Mutating a minibinder against a DUF7668 domain

The target is a DUF7668 domain-containing protein from an uncultured Deinococcus species.

Target sequence: MSEVQGQAPAEIRRTVELLVHGDLLELINENLLHPQLLQITQTGQGGLPIIEKTIERYPGIMTMPPEEQFGHVTFYELRDRTTPGDVTQVILDLWFDEQVSDLSAIFETVPSRPDYGFRLSDVHVL

Starting binder sequence: MNKILEELVEEIIEKTAKNEKNPKKAFRIFRYQLDYLLDKGLLSEEEKIEFEEIAKKKFEKLKKQ

This is the structural model for those sequences.
């Protein structure tokens, strides 16, 4: 493994911009959400409302991470042991009031849509 | 079969250790990724417990650097 970190694809920065501006519904319009987050929206309980509530519990105002954070993301390849169907994850810390928090955004490739790049799959305390 | 999984888990441990200096956070990232593998059926509960113990020992060594 010669390179551990690299430049975040543009869709990751765009997703973080929308989270920072509170434009969570625009994530749907720009097709930036992993399909798993959309599976439940028809029943009124989906992943996006959970993400919104998680963020709202944090004091302060979400701010953009420093630009260098986007230049040094780690790509985690979570390969299927038995068949092709690789998922790559990027985990990016979110910032509030210009300070890093323990809340992270998780981005994943979508195996059934290899042309999609990275989509927001979760927001999780790490 | 376990060797392929072991190689994947070792890669995750190595990448996390290089990119996250806080050992507790490194372990939490690792557990998050093991839970992902468990949910996809790529890892058993017994394997998860085994790999968590391996990772805990490795991340504890980070404190001694």
């Amino acid at each position: 493994m010669s390179e551990v970190q690299g430049q975040a694809p543009a869709e990751i920065r765009r997703t973080v911009e929308l989270l920072v501006h509170g434009d969570l519904l625009e994530l749907i319009n720009e097709n930036l959400l992993h399909p798993q987050l959309l599976q439940i929206t028809q029943t009124g309980q989906g992943g996006l409302p959970i993400i919104e509530k998680t963020i709202e519990r944090y004091p302060g105002i979400m701010t953009m991470p420093p630009e260098e954070q986007f230049g040094h993301v780690t790509f985690y390849e979570l390969r299927d042991r038995t068949t092709p169907g690789d998922v790559t994850q990027v985990i990016l810390d979110l910032w509030f009031d210009e300070q890093v928090s323990d809340l992270s955004a998780i981005f994943e490739t979508v195996p059934s849509r290899p042309d999609y790049g990275f989509r927001l799959s979760d927001v999780h305390v790490l | 079969m376990n060797k392929i999984l072991e190689e994947l888990v070792e890669e995750i441990i190595e990448k996390t250790a290089k990119n996250e200096k806080n050992p507790k956070k490194a372990f939490r990232i690792f557990r998050y990724q093991l839970d992902y593998l468990l949910d996809k059926g790529l890892l058993s509960e017994e394997e998860k417990i085994e790999f968590e113990e391996i990772a805990k020992k490795k991340f504890e060594k980070l404190k001694k650097q």

Every structure and outcome here is a computed prediction, not a laboratory measurement.

Round 1. In the binder's first helix, K15 lies against target V4 and Y76 and hydrogen-bonds to the F75 backbone, while N19 contacts target Q5 and T74. Binder K40 has no steady partner. What does K15E/N19E/K40E do?

Prediction: Binding is expected to be far weaker, and the starting design remains the working design. The variant has no reliable placement on the target. Three added negative charges may suit this rather acidic protein poorly.

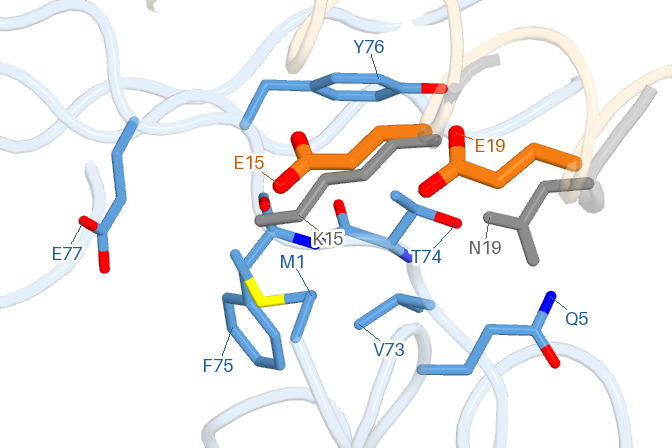
K15E and N19E, laid onto the earlier pose near target Q5, T74, F75 and Y76, with old side chains gray, new ones orange and target residues blue. Only one of the repeated predictions is pictured each time, with dashes for its possible hydrogen bonds; the text counts only contacts that most of the models share.

Round 2. Binder I12 rests on target L78, and Y36, in the second helix, on target L78, V87 and E108. How does I12L/Y36W fare?

Prediction: The variant is predicted to bind better and becomes the working design. L12 reaches target Y76 as well as L78, W36 adds a hydrogen bond to E108, and binder T16 now meets Y76. Fuller coverage of these hydrophobic strand residues probably helps, though either mutation could be responsible.

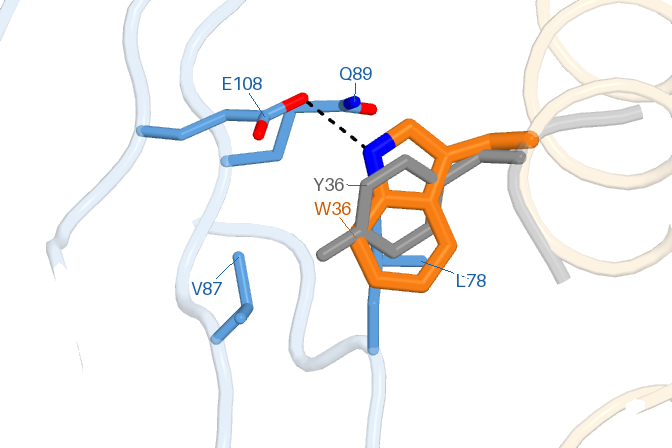
Y36W beside target L78, V87 and E108.

Round 3. Binder L8 leans on target R79, and N19 on target Q5 and T74. What follows from L8N/N19S?

Prediction: Predicted affinity is higher, and both mutations are kept. N8 hydrogen-bonds to the backbone of target E77 and R79, and S19 to T74 and Y76. Small polar side chains seem to satisfy exposed polar groups along this stretch.

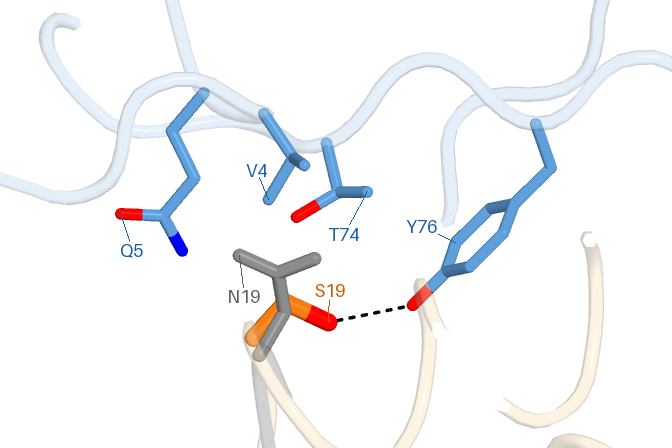
N19S beside target Q5, T74 and Y76.

Round 4. Binder S19 hydrogen-bonds to target T74 and Y76, while I29 only grazes target Y76, I91 and L126. Does S19V/I29L help or hurt?

Prediction: It is expected to hurt, so the working design stands. L29 sits more firmly on Y76 and I91, but valine has no hydroxyl to make the serine's hydrogen bonds, which may be the greater loss.

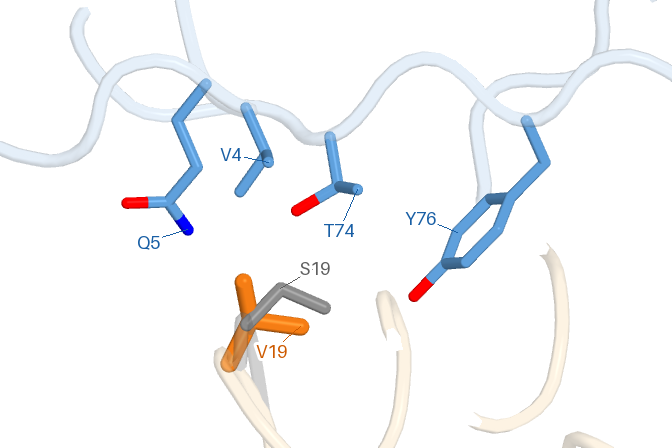
S19V beside target Q5, T74 and Y76.

Round 5. Binder K15 still contacts target V4, F75 and Y76, and the loop residue L43 has no regular partner. What about K15L/L43Y?

Prediction: The pair is predicted to weaken binding greatly and is dropped. L15 meets target Y76 and the N-terminal M1, S2 and E3, and Y43 hydrogen-bonds to R81. However, the bond to F75 disappears, as do binder N8's backbone bonds, suggesting that the new contacts come at the expense of the first helix's fit.

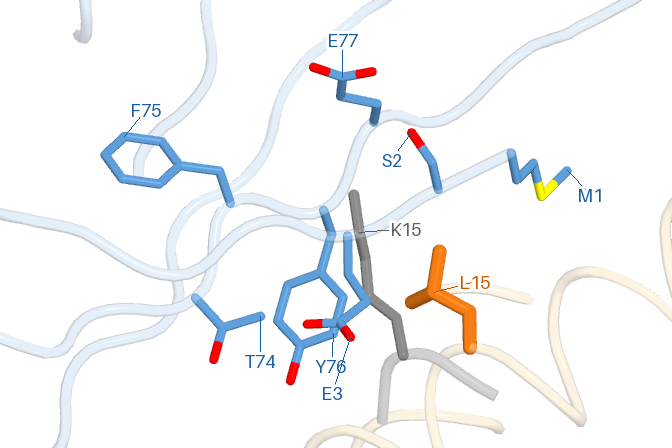
K15L among target M1, S2, E3 and Y76.

Round 6. Binder Q33 lies on target Y76 and L78 and hydrogen-bonds to Q89, whereas N2 makes no lasting contact. How does N2I/Q33R compare?

Prediction: This is expected to be a much weaker binder and is set aside. No dependable complex emerges. Arginine may be too long, or too costly to bury, at the center of the interface.

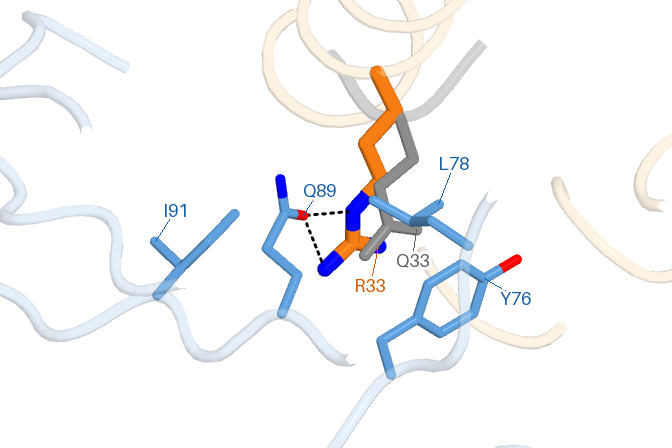
Q33R near target Y76, L78 and Q89.

Round 7. Binder K15 bonds to the target's F75 backbone, and W36 covers target L78, V87 and E108. What is the effect of K15E/W36F?

Prediction: Predicted affinity is far lower, and neither mutation is kept. E15 sits close to target E3, where the like charges probably repel. F36 keeps the packing but cannot hydrogen-bond to E108, and binder N8 and S19 each lose a hydrogen bond too.

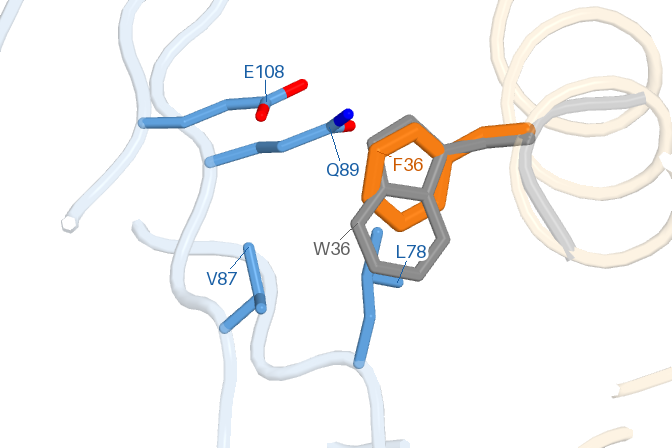
W36F beside target L78, V87 and E108.

Round 8. Binder K15 touches target V4, F75 and Y76, while L37 just brushes target R79. What happens with K15A/L37F?

Prediction: The pair is predicted to strengthen binding and enters the working design. A15 touches only Y76, and F37 settles on target L78. The lysine's hydrogen bond is apparently dispensable. A compact methyl group at 15, a ring on L78, or both may explain the gain.

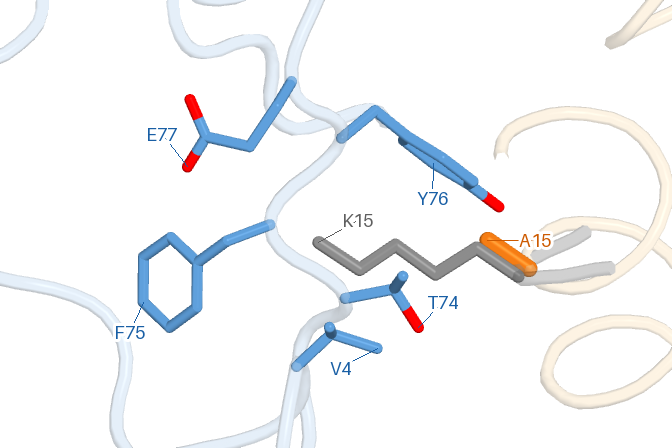
K15A near target V4, F75 and Y76.

Round 9. Binder Q33 contacts target Y76 and Q89, and K40 is just within reach of target D80. How does Q33R/K40P fare?

Prediction: The variant is predicted to bind far worse and is discarded. R33 keeps the hydrogen bond to Q89, but binder N8 loses its hold on target E77 and R79. The larger arginine may shift the binder, and proline may distort the end of its second helix.

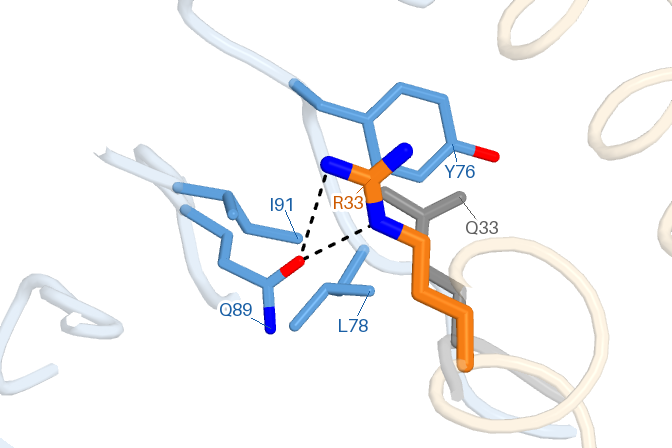
Q33R beside target Y76, L78 and Q89.

Round 10. Binder Y32 lies across target I106, H124 and L126 and hydrogen-bonds to D122, while F37 rests on target L78. What does Y32L/F37E do?

Prediction: It is expected to hurt badly, leaving the working design unchanged. The model cannot place this binder with confidence. Removing two aromatic rings and putting a charge by L78 probably undermines the hydrophobic interface.

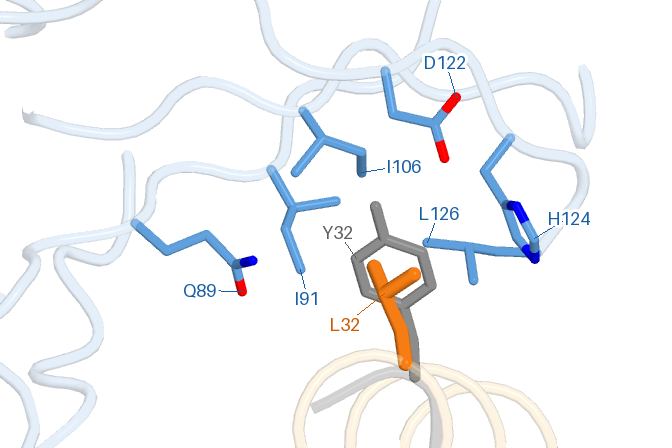
Y32L near target I106, D122, H124 and L126.

Round 11. Binder R28 lies along target L126 and hydrogen-bonds to its backbone, and F37 touches target L78. Is R28F/F37Y stronger or weaker?

Prediction: It is expected to be a weaker binder and is not adopted. Y37 gains a hydrogen bond to the target's R79 backbone, but F28 only packs against L126, and binder N8 and W36 each lose a hydrogen bond. L126 ends the target chain, so its carboxylate may favor arginine.

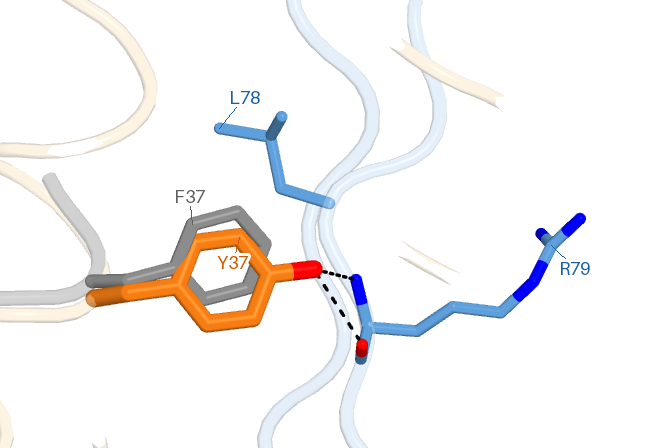
F37Y beside target L78 and R79.

Round 12. Binder I29 skims target Y76, I91 and L126, with F37 on target L78. What follows from I29K/F37R?

Prediction: Predicted affinity falls sharply, so both are dropped. No reliable binding arrangement is found. Both mutations put charges against hydrophobic target side chains, where giving up water is likely to be costly.

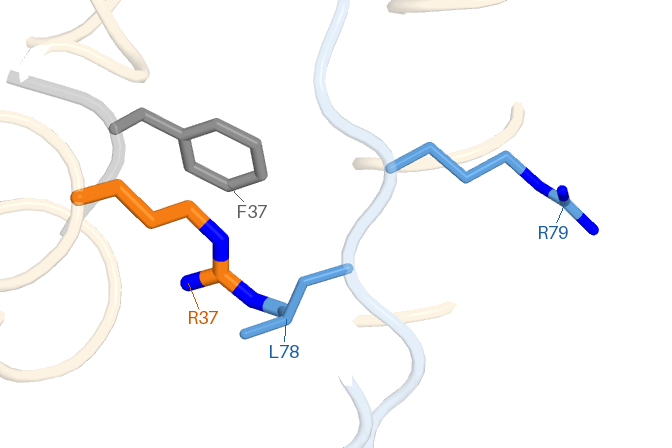
F37R near target L78 and R79.

Round 13. Binder R28 holds target L126, and K40 lightly touches target D80. What about R28G/K40Q?

Prediction: The variant is predicted to bind worse and is passed over. G28 scarcely reaches L126, and Q40 has no steady partner. As in round 11, losing the arginine's hydrogen bond is a plausible cause, and glycine may also loosen the helix.

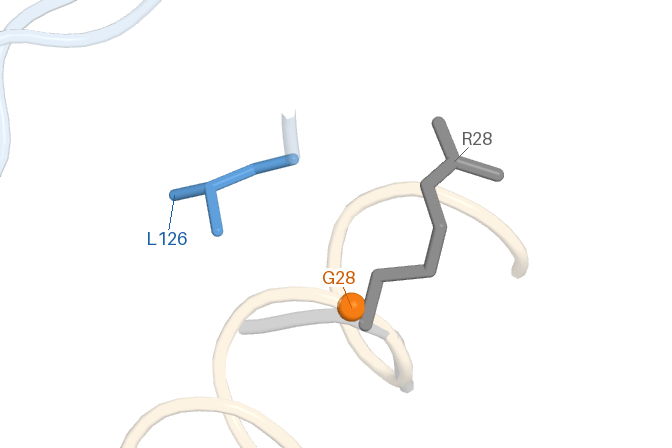
R28G beside target L126.

Round 14. Binder K25 forms a salt bridge with target D93, and Y32 hydrogen-bonds to target D122. How does K25R/Y32W compare?

Prediction: The pair is predicted to weaken binding greatly and is not kept. R25 retains the salt bridge and adds a hydrogen bond to target S104. W32 covers the tyrosine's patch but loses the D122 bond, and binder W36 loses its bond to E108. The site may need tyrosine's particular size and hydroxyl.

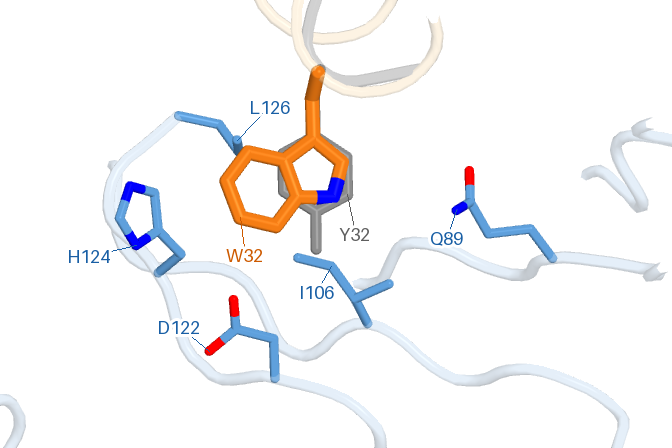
Y32W beside target I106, D122, H124 and L126.

Round 15. Binder A15 touches target Y76, and Y32 spans target I106, D122, H124 and L126. What is the effect of A15G/Y32R?

Prediction: This is expected to be a far weaker binder, and the working design stays. Its position on the target is uncertain. Glycine removes the methyl group facing Y76 and favors helices less, while arginine probably cannot replace the ring's packing.

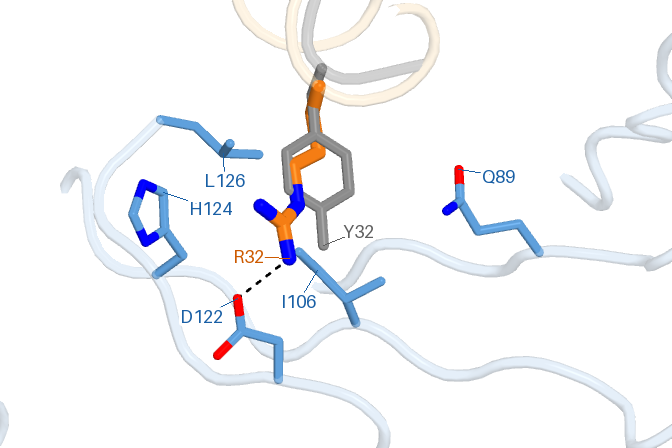
Y32R near target I106, D122, H124 and L126.

Round 16. In the working design, binder I4 and V9 in the first helix and L62 in the third have no steady target contacts. What does I4E/V9I/L62I do?

Prediction: It is expected to help, and all three are carried forward. E4 forms a salt bridge with target R81, while I9 and I62 remain out of contact. Binder W36 gains contact with R79 but loses its E108 bond. The new charge pair is the likeliest reason, although indirect effects of the other two mutations are possible.

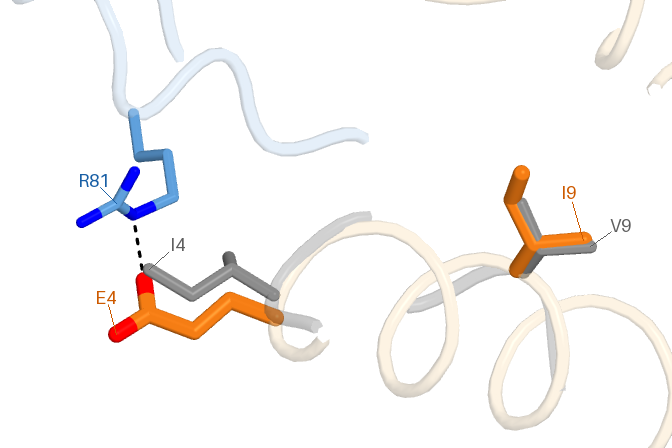
I4E and V9I, shown with target R81.

Round 17. Binder N2 grazes target R81, and E11 makes a salt bridge with target R79. How does N2D/E11S fare?

Prediction: Predicted affinity is about the same, and the working design is retained. D2 pairs with R81, while S11 lets go of R79. The two changes may cancel, or neither may matter much.

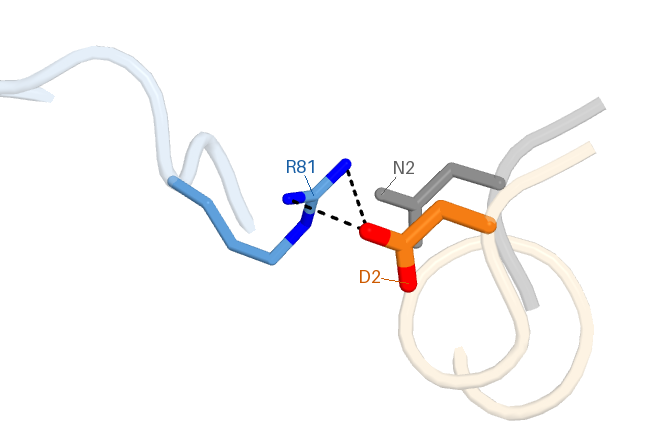
N2D beside target R81.

Round 18. Binder E7 brushes target R79, and L42, in the loop after the second helix, rests on target D80. Does E7D/L42P help or hurt?

Prediction: The variant is predicted to bind worse and is left behind. D7 has no steady contact, P42 only skims target D80 and T82, and binder W36 loses R79. Proline's short, rigid ring may fit this target loop less well than leucine.

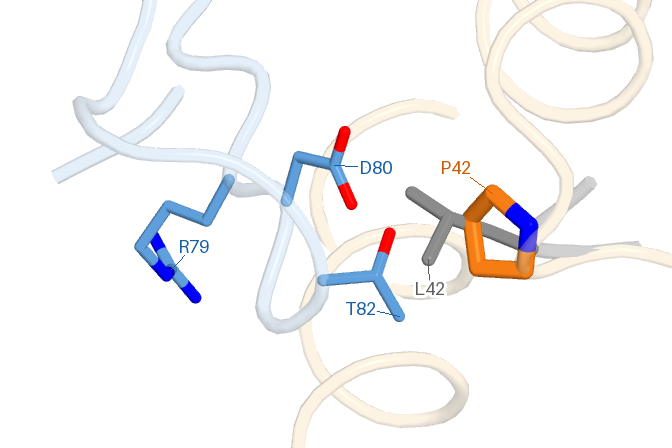
L42P near target R79, D80 and T82.

Round 19. Binder E11 and K40 form salt bridges with target R79 and D80, respectively, and S19 hydrogen-bonds to target Y76. What happens with E11I/S19V/K40R?

Prediction: Binding is expected to be much weaker, and the mutations are dropped. Neither I11 nor R40 keeps a steady contact, and V19 touches target Q5 and T74 without bonding to Y76. Losing three polar links together probably accounts for the decline.

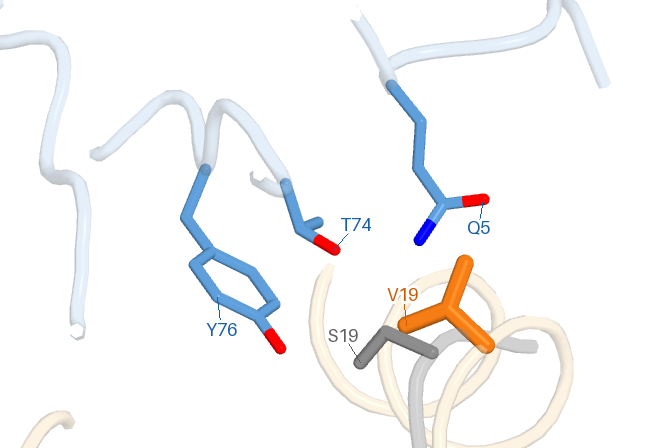
S19V beside target Q5, T74 and Y76.

The best design overall comes from round 16 and carries I4E/L8N/V9I/I12L/K15A/N19S/Y36W/L37F/L62I. It has a confidently modelled interface and is predicted to bind far better than the starting design.

Final binder sequence: MNKELEENIEELIEATAKSEKNPKKAFRIFRYQLDWFLDKGLLSEEEKIEFEEIAKKKFEKIKKQ

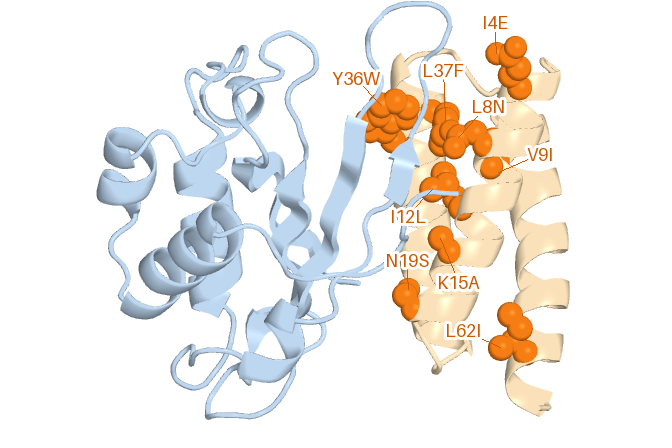
The final complex, with the target pale blue, the binder pale orange and side chains that differ from the start as orange spheres.

What does this target want from a binder? Since mutations came in groups, each position's role is an inference. The predictions favor hydrophobic cover for the target's strands: binder L12 and A15 on Y76, and L12, W36 and F37 around L78, with an uncharged residue at 29. They also favor binder Y32, whose ring lies on target I106, H124 and L126 while its hydroxyl reaches D122.

The favored hydrogen bonds run from binder N8 to the target's E77 and R79 backbone, from S19 to Y76, from Q33 to Q89 and from R28 to L126. At the rim, acidic binder residues 4 and 11 face target R81 and R79, and lysines 25 and 40 face target D93 and D80.

The predictions argue against glutamate, leucine or glycine at binder position 15, valine at 19, arginine at 33, charges at 29 or 37, proline at 40 or 42, and replacing R28 or Y32. Extra contacts seem to count for little when they displace established hydrogen bonds.